# Nanobody variants against a Vibrio helix-turn-helix domain protein

The target is a helix-turn-helix domain protein from Vibrio.

Target sequence: MKTNEHEQQSEPLYISDEQIRDLLDISQPTLWRLTKNGGLPESISGMRGKRPYAKFKAWAIERGMMTATQFLRL

Starting nanobody, numbered sequentially along the chain: EVQLVESGGGLVQAGGSLRLSCAASGFTFEFYSVGWYRQAPGKQRVVVASITAFGNTEYANSVKGRFTISRDNAKNTVYLQMNSLKPEDTAVYYCARGYPWNEKYVDSWGQGTQVTVSS

Modelled complex:
Amino acid sequence: MKTNEHEQQSEPLYISDEQIRDLLDISQPTLWRLTKNGGLPESISGMRGKRPYAKFKAWAIERGMMTATQFLRL
Amino acid sequence: EVQLVESGGGLVQAGGSLRLSCAASGFTFEFYSVGWYRQAPGKQRVVVASITAFGNTEYANSVKGRFTISRDNAKNTVYLQMNSLKPEDTAVYYCARGYPWNEKYVDSWGQGTQVTVSS
């Protein structure tokens, strides 16, 4: 039982396009443009609208895509 | 090659204003956050303000209400409008690319521009 509480603090494996749009306060066309030209990690093959969370986080930090407040929500 | 070039620094009386510019080249400017740091003589370089790729801004408490960061993606330029300047604002101001609120994640720096505020 106590082991599950610690694992609940683990980072997710995936982040959805909707979660990214909400976090960054952007539109879907902006998200597609970021994917095409801005280096945003692509959706996982076979998992429509899901992207690798760790890669997204690394990208967002590298590019400074978030305010400090938005970073806390990540 | 990534380049950030600051300009607009100078000598100004306390209470005065200056506008700094940072001209960016060698990368897709619209997809990056940019920030301003400053370093006073003998002190650590500290973040002053940031603006995300999407226009969201943050400021150090010491400059809130006096400084305004903005960007013009068409000109690949970020600005820092500095009003109500104080002698404590005297520093070299650096333009920085990356996540400004942790210097570990800043990946490019300009050469700096000196701002001197006299009493």

All structures and outcomes here are computational predictions, untested by experiment.

## Trial 1: Phe31Asn + Glu58Leu

In the starting design, the first parent, binder Phe31 in CDR1 rests against target Leu34, Asn37 and Gly38. Binder Glu58 in CDR2 contacts target Thr67 and Ala68 and hydrogen-bonds to the backbone of Ala68 and Thr69.

The pair is expected to reduce affinity. No reliable pose emerges. Asparagine offers less nonpolar surface and leucine's side chain cannot accept hydrogen bonds, so either could be responsible.

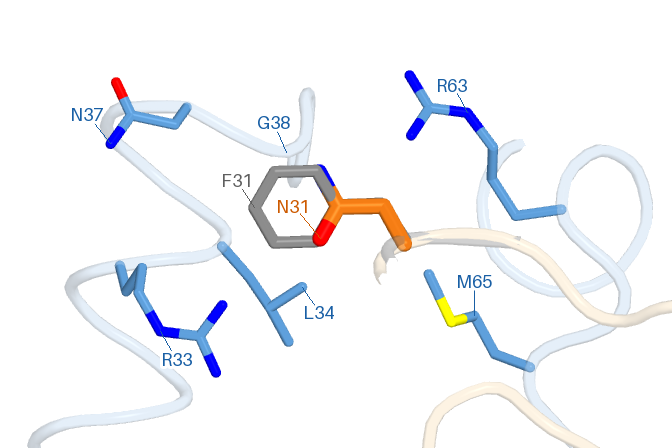
Phe31Asn overlaid on the parent's pose, with the old side chain gray, the new one orange, and target residues including Leu34, Asn37 and Gly38 blue. The close-ups each come from a single predicted structure, whose polar contacts are dashed; the text goes by what most predictions agree on, which may be fewer bonds.

## Trial 2: Phe54Asn + Glu58Lys

Binder Phe54 in CDR2 covers a hydrophobic patch of target Leu24, Ile26, Leu34 and Met65, while binder Glu58 bonds to the target backbone.

This variant is predicted to bind more weakly, and its placement is uncertain. Asparagine may be too short for the patch, and lysine cannot replace a hydrogen-bond acceptor.

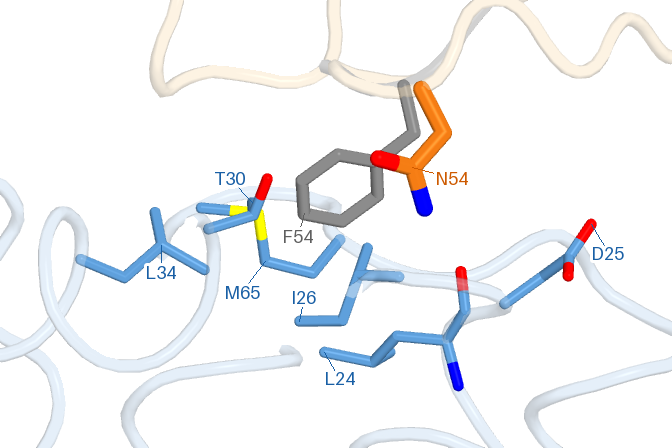
Phe54Asn overlaid on the parent's pose, near target Leu24, Ile26, Leu34 and Met65.

## Trial 3: Tyr99Asn

Binder Tyr99 in CDR3 lies against target Gly64 and Phe71.

The change is predicted to be deleterious. The new contacts are unresolved, but a small amide probably cannot replace a ring's broad packing surface.

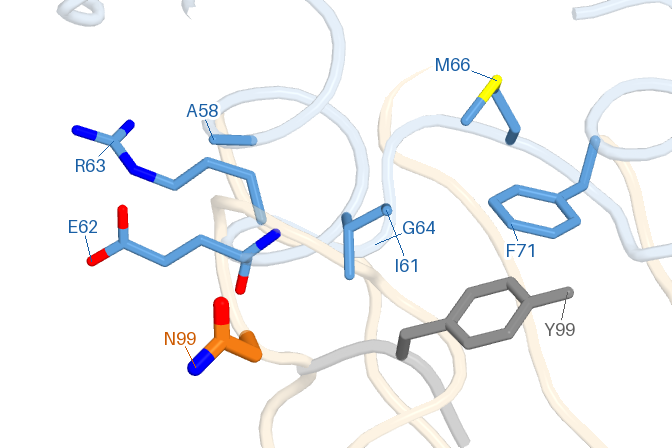
Tyr99Asn overlaid on the parent's pose, near target Gly64 and Phe71.

## Trial 4: Tyr32Asp + Asn56Ser

Binder Tyr32 in CDR1 lies along target Arg63 and hydrogen-bonds to it. Binder Asn56 in CDR2 only grazes target Leu24, Thr67 and Gln70.

The modelled interface deteriorates, leaving no dependable pose. Aspartate complements arginine's charge but may not make up for the lost ring; the serine could also contribute.

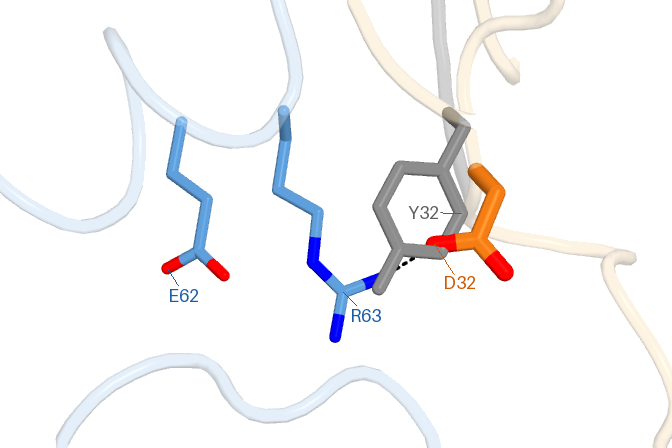
Tyr32Asp beside target Glu62 and Arg63.

## Trial 5: Tyr32Ser

Binder Tyr32, the partner of target Arg63, now changes alone.

The variant is expected to be a weaker binder and cannot be placed reliably. Serine keeps a hydroxyl, which suggests that tyrosine's reach and packing surface are what matter.

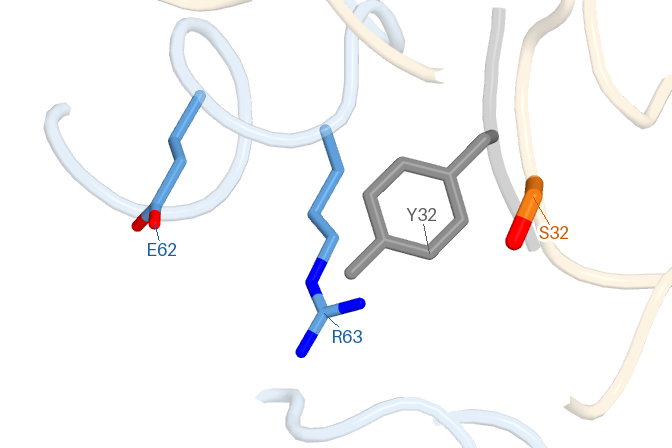
Tyr32Ser beside target Glu62 and Arg63.

## Trial 6: Phe31Ile + Tyr32Trp

In the parent, these neighbouring CDR1 rings meet target Leu34, Asn37 and Gly38, and target Arg63, respectively.

Weaker binding is predicted, with no clear pose. Branched isoleucine may fit poorly where a flat ring lies, although its effect cannot be separated from the tryptophan's.

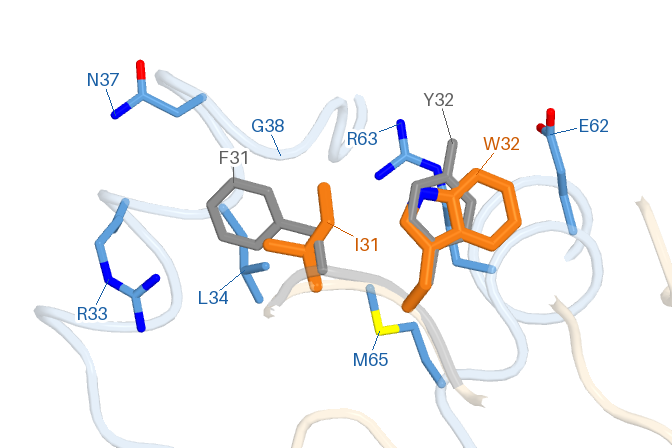
Phe31Ile + Tyr32Trp overlaid on the parent's pose, near target Leu34, Asn37 and Arg63.

## Trial 7: Phe31Tyr + Tyr105Asp

Binder Phe31 contacts target Leu34, Asn37 and Gly38, and binder Tyr105 in CDR3 leans on target Ile61.

Together the changes are predicted to be deleterious. The geometry is uncertain, but both add polarity beside nonpolar side chains, where shedding water may be costly.

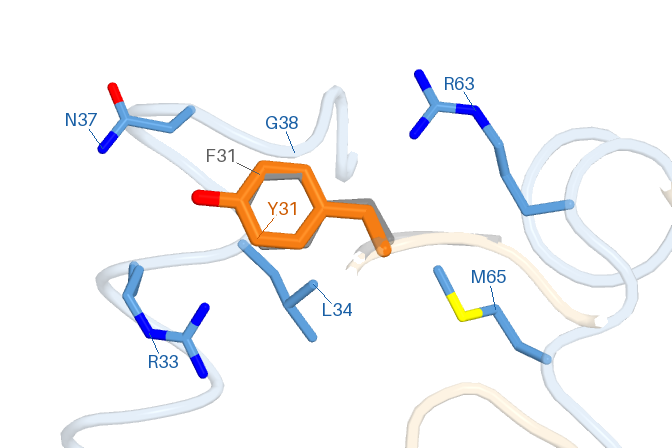
Phe31Tyr overlaid on the parent's pose, near target Leu34, Asn37 and Gly38.

## Trial 8: Tyr32Leu + Thr52Val

Binder Tyr32 engages target Arg63, while binder Thr52 in CDR2 sits against the target loop at Met65, Met66 and Thr67.

Affinity is expected to fall, and no trustworthy pose results. Each change removes a hydroxyl, and leucine also lacks the aromatic face that probably suits arginine.

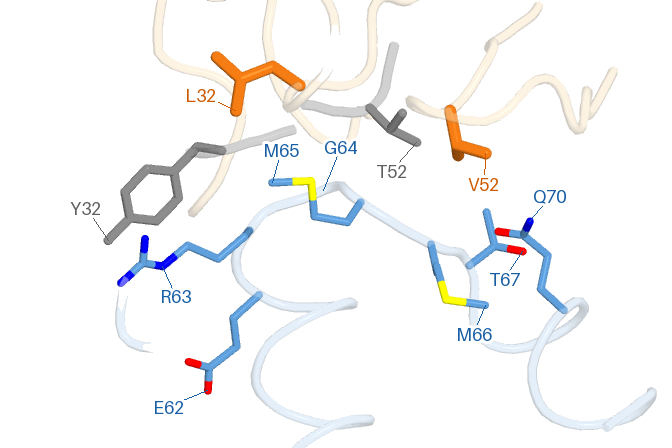
Tyr32Leu + Thr52Val near target Arg63, Met65, Met66 and Thr67.

## Trial 9: Phe54Asn + Asn56Arg

Binder Phe54 occupies the hydrophobic patch around target Ile26, and binder Asn56 brushes target Leu24, Thr67 and Gln70.

A weaker binder is expected, with its contacts undetermined. Both variants containing Phe54Asn fare poorly, hinting at lost packing, but neither isolates that change.

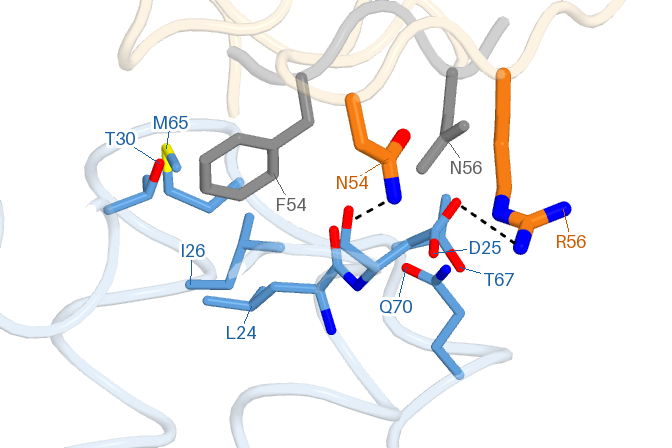
Phe54Asn + Asn56Arg near target Leu24, Ile26, Thr67 and Gln70.

## Trial 10: Ser33Ala + Pro100Val

Binder Ser33 in CDR1 shares a backbone-to-backbone hydrogen bond with target Arg63; it also touches target Gly64 and bonds to its backbone. Binder Pro100 in CDR3 makes no persistent target contact.

The pair is expected to enhance affinity greatly, and this variant becomes the parent. Binder Ala33 keeps the Arg63 bond and Gly64 packing but loses the bond to Gly64, and binder Val100 gains no steady contact. Binder Tyr32 now reaches target Glu62, while binder Thr52 loosens from target Thr67.

These contacts do not explain so large a gain. Either change might help its loop adopt the bound shape.

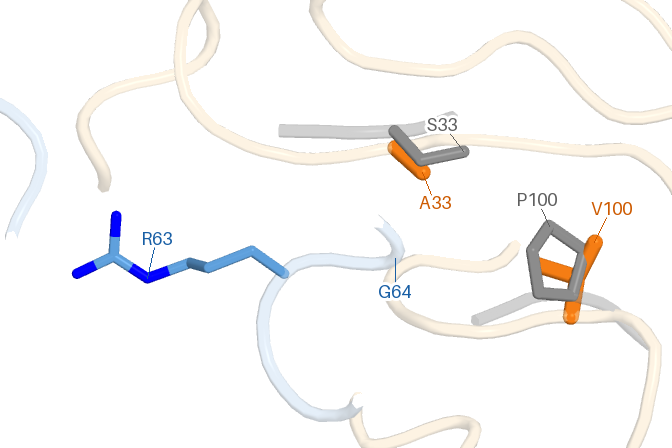
Ser33Ala + Pro100Val with target Arg63 and Gly64.

## Trial 11: Thr52Trp + Tyr99Trp

In this parent, Thr52 skims the target loop from Gly64 to Thr67, and binder Tyr99 rests on target Ala68 and Phe71.

The modelled interface deteriorates sharply, and no pose is convincing. One or both bulky indoles may exceed the available room.

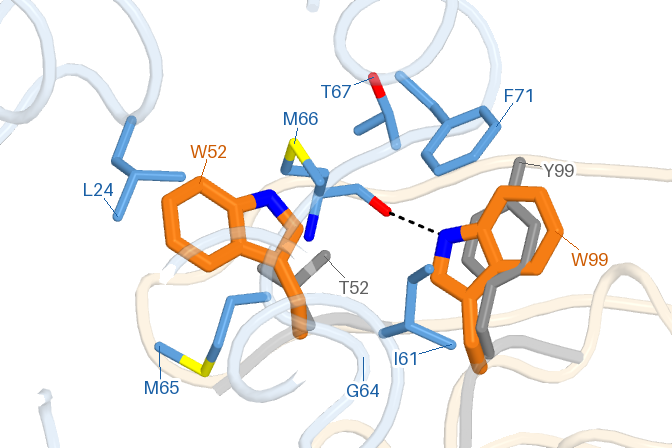
Thr52Trp + Tyr99Trp near target Gly64 to Thr67 and Phe71.

## Trial 12: Thr52Tyr

Binder Thr52, in light contact with target Gly64 to Thr67, changes alone.

Much weaker binding is predicted. The tyrosine packs against target Met66 and Thr67, and binder Phe54 gains target Thr30, but binder Glu58 loses its bond to the backbone of target Thr69. A large ring here may displace CDR2, so added contacts need not mean a better fit.

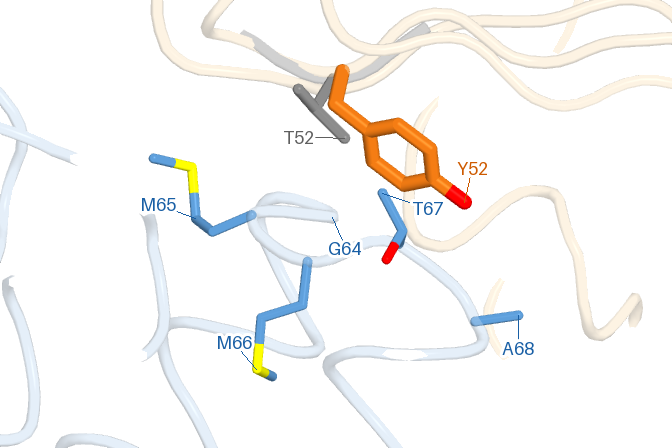
Thr52Tyr beside target Met66 and Thr67.

## Trial 13: Thr28Asp + Val34Ala

Neither of these binder CDR1 residues touches the target consistently.

The variant is predicted to bind more tightly and becomes the parent. Binder Asp28 just grazes target Asn37, and binder Ala34 makes no steady contact, so the contacts offer little explanation. Negative charge may suit a site containing target Arg33 and Arg63, or alanine may alter how CDR1 sits.

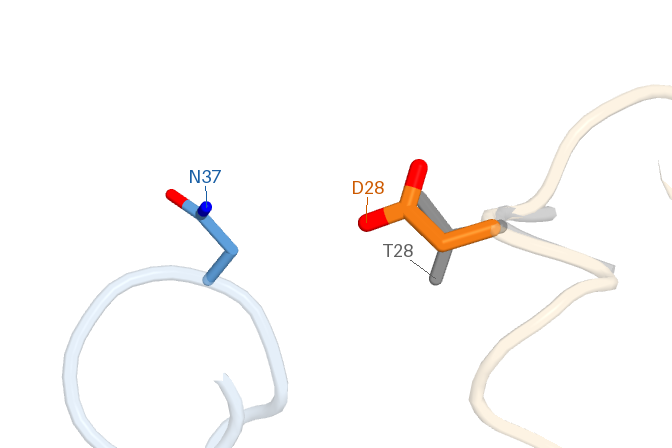
Thr28Asp beside target Asn37.

## Trial 14: Tyr32Ala + Phe54Arg

Binder Tyr32 packs and hydrogen-bonds with target Arg63, and binder Phe54 covers target Leu24, Ile26, Leu34 and Met65.

The combination is predicted to be strongly deleterious, without a credible pose. Stripping away one ring and putting a charge on the hydrophobic patch are both plausible causes.

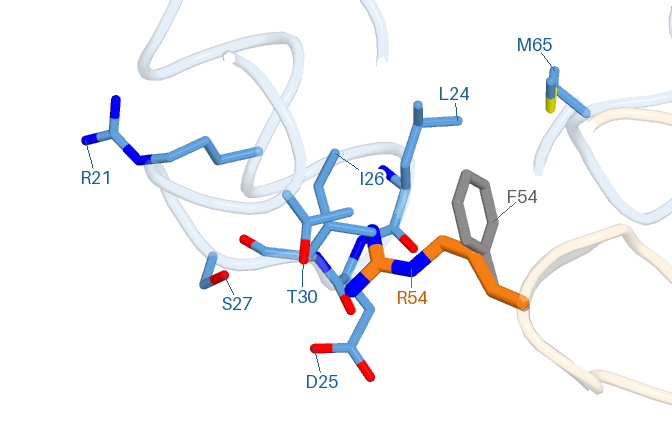
Phe54Arg overlaid on the parent's pose, near target Leu24, Ile26 and Met65.

## Trial 15: Tyr32Trp + Phe54Gln

The same two binder rings change, one on target Arg63 and the other on the hydrophobic patch.

The pair is predicted to be roughly neutral, and the parent is kept. Binder Trp32 lies against target Glu62 and Arg63. Binder Gln54 touches target Ile26 and hydrogen-bonds to the backbone of target Leu24 and Met65. Longer than asparagine and uncharged unlike arginine, glutamine may trade packing for hydrogen bonds, though one change could also be offsetting the other.

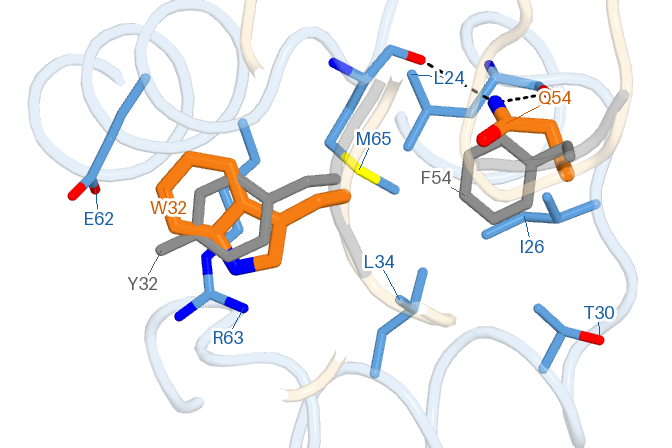
Tyr32Trp + Phe54Gln near target Leu24, Ile26, Glu62, Arg63 and Met65.

## Trial 16: Ala53Ser + Asn56Glu

Binder Ala53 in CDR2 sits against target Met65, and binder Asn56 lightly touches target Thr67 and Gln70.

These changes are expected to reduce affinity greatly, and the pose becomes uncertain. A hydroxyl may be unwelcome against methionine, or the new carboxylate may repel binder Glu58.

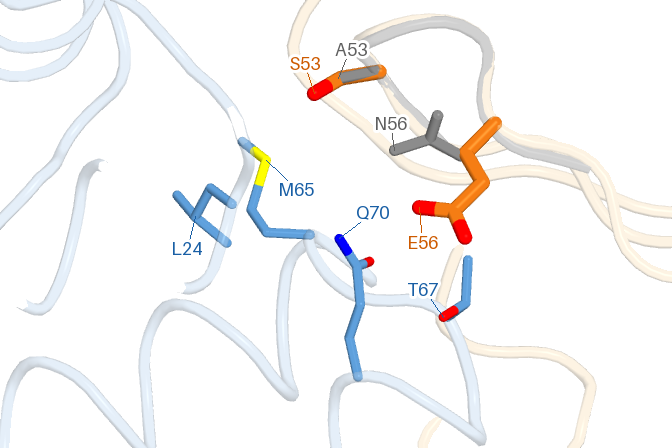
Ala53Ser + Asn56Glu overlaid on the parent's pose, near target Met65, Thr67 and Gln70.

## Trial 17: Asp107Thr

Binder Asp107 in CDR3 makes only glancing contact with target Glu62.

The variant is expected to be a much stronger binder and becomes the parent. Threonine hardly touches Glu62 either, but other contacts shift. Binder Tyr32 moves its hydrogen bond from target Arg63 to Glu62, and binder Asn56 settles against target Thr67. Binder Tyr99 exchanges target Ala68 for Met66, while binder Glu58 loses its bond to target Thr69.

Removing a negative charge probably relieves repulsion with target Glu62, an effect that needs no close packing.

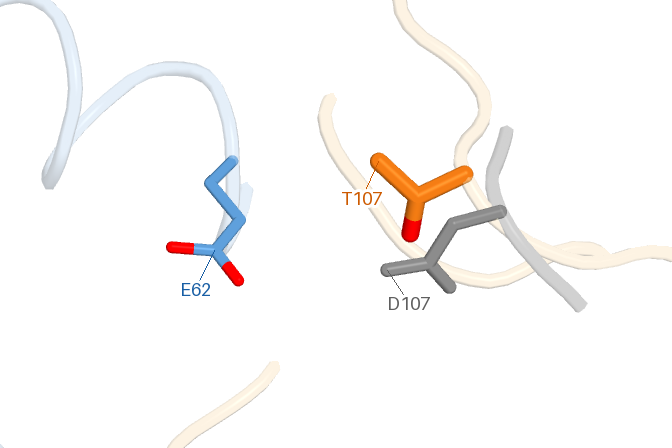
Asp107Thr beside target Glu62.

## Trial 18: Phe31Tyr + Tyr32Met

Binder Phe31 meets target Leu34, Asn37 and Gly38. Binder Tyr32 lies against target Glu62 and Arg63, hydrogen-bonding to the glutamate.

The modelled interface deteriorates markedly. Binder Tyr31 keeps phenylalanine's contacts, but Met32 retains only target Arg63. The parent's salt bridge from binder Asp28 to target Arg63 disappears, and binder Tyr99 loses both its backbone bond with target Ile61 and its contact with target Met66. Losing the ring at binder position 32 may loosen this network, though the added hydroxyl at 31 could share the blame.

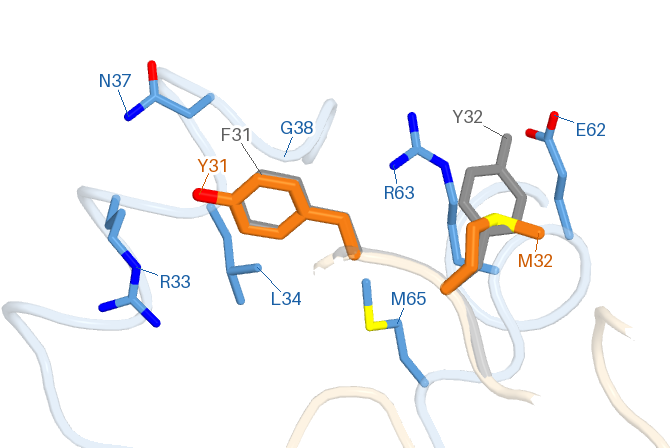
Phe31Tyr + Tyr32Met near target Leu34, Asn37, Glu62 and Arg63.

## Trial 19: Thr52Asn + Tyr99Phe

Binder Thr52 skims target Gly64 to Thr67. Binder Tyr99 contacts target Ile61, Gly64, Met66 and Phe71, with a backbone-to-backbone bond to Ile61.

Predicted affinity is essentially unchanged, so the parent stays. Binder Asn52 bonds to the backbone of target Met65. Binder Phe99 loses target Ile61 but packs against target Gly64, Met66, Ala68 and Phe71, suggesting that the ring matters more than its hydroxyl.

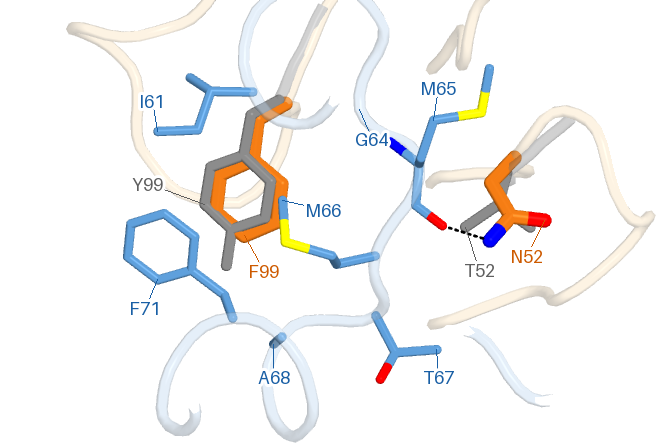
Thr52Asn + Tyr99Phe near target Gly64, Met65, Met66 and Phe71.

## What this target wants from a binder

The best design comes from trial 17. It carries Thr28Asp + Ser33Ala + Val34Ala + Pro100Val + Asp107Thr and is predicted to bind much more tightly than the start.

Final sequence: EVQLVESGGGLVQAGGSLRLSCAASGFDFEFYAAGWYRQAPGKQRVVVASITAFGNTEYANSVKGRFTISRDNAKNTVYLQMNSLKPEDTAVYYCARGYVWNEKYVTSWGQGTQVTVSS

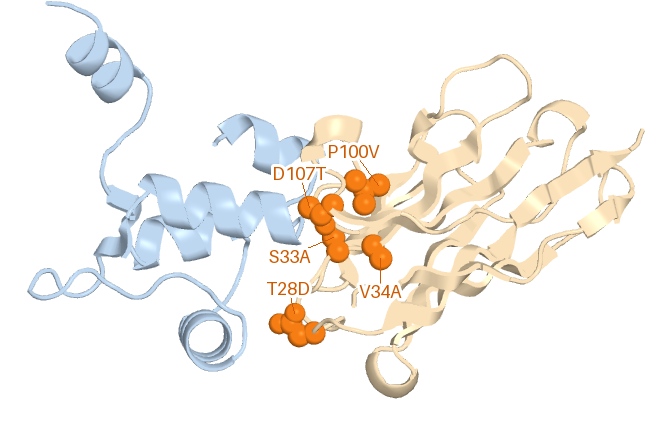
The final complex, with the target pale blue, the binder pale orange and side chains that differ from the start as orange spheres.

The predictions favor a binder that surrounds target Ile61 to Phe71 with aromatic rings and pairs with its backbone through binder positions 33 and 99. Binder position 32 appears to need a ring against target Glu62 and Arg63, and binder position 99 a six-membered ring against target Gly64 and Phe71. Tyrosine suits both, while tryptophan at 32 and phenylalanine at 99 are tolerated within paired changes.

Nonpolar packing is favored for binder Phe31 on target Leu34, binder Ala53 on target Met65, binder Trp101 on target Ala68 and binder Tyr105 on target Ile61, although none is varied alone. Binder position 54 suits phenylalanine on the hydrophobic patch, with glutamine a possible alternative alongside Trp32.

Acidic groups appear to fit where they have partners: binder Asp28 with target Arg63, and binder Glu58 with the backbone of target Ala68. Near target Glu62, the predictions favor neutral threonine over aspartate at binder position 107, the only gain traced to a single change. Binder Ala33 with Val100, and Asp28 with Ala34, are supported only as pairs.

The predictions argue against small polar replacements at binder positions 32 and 99 and large rings at 52. With less certainty, since the changes come in pairs, they also disfavor asparagine or arginine at 54 and the tested replacements of binder Phe31, Ala53, Asn56, Glu58 and Tyr105. Overall, they favor keeping the aromatic contacts while adjusting the loop residues and charges around them.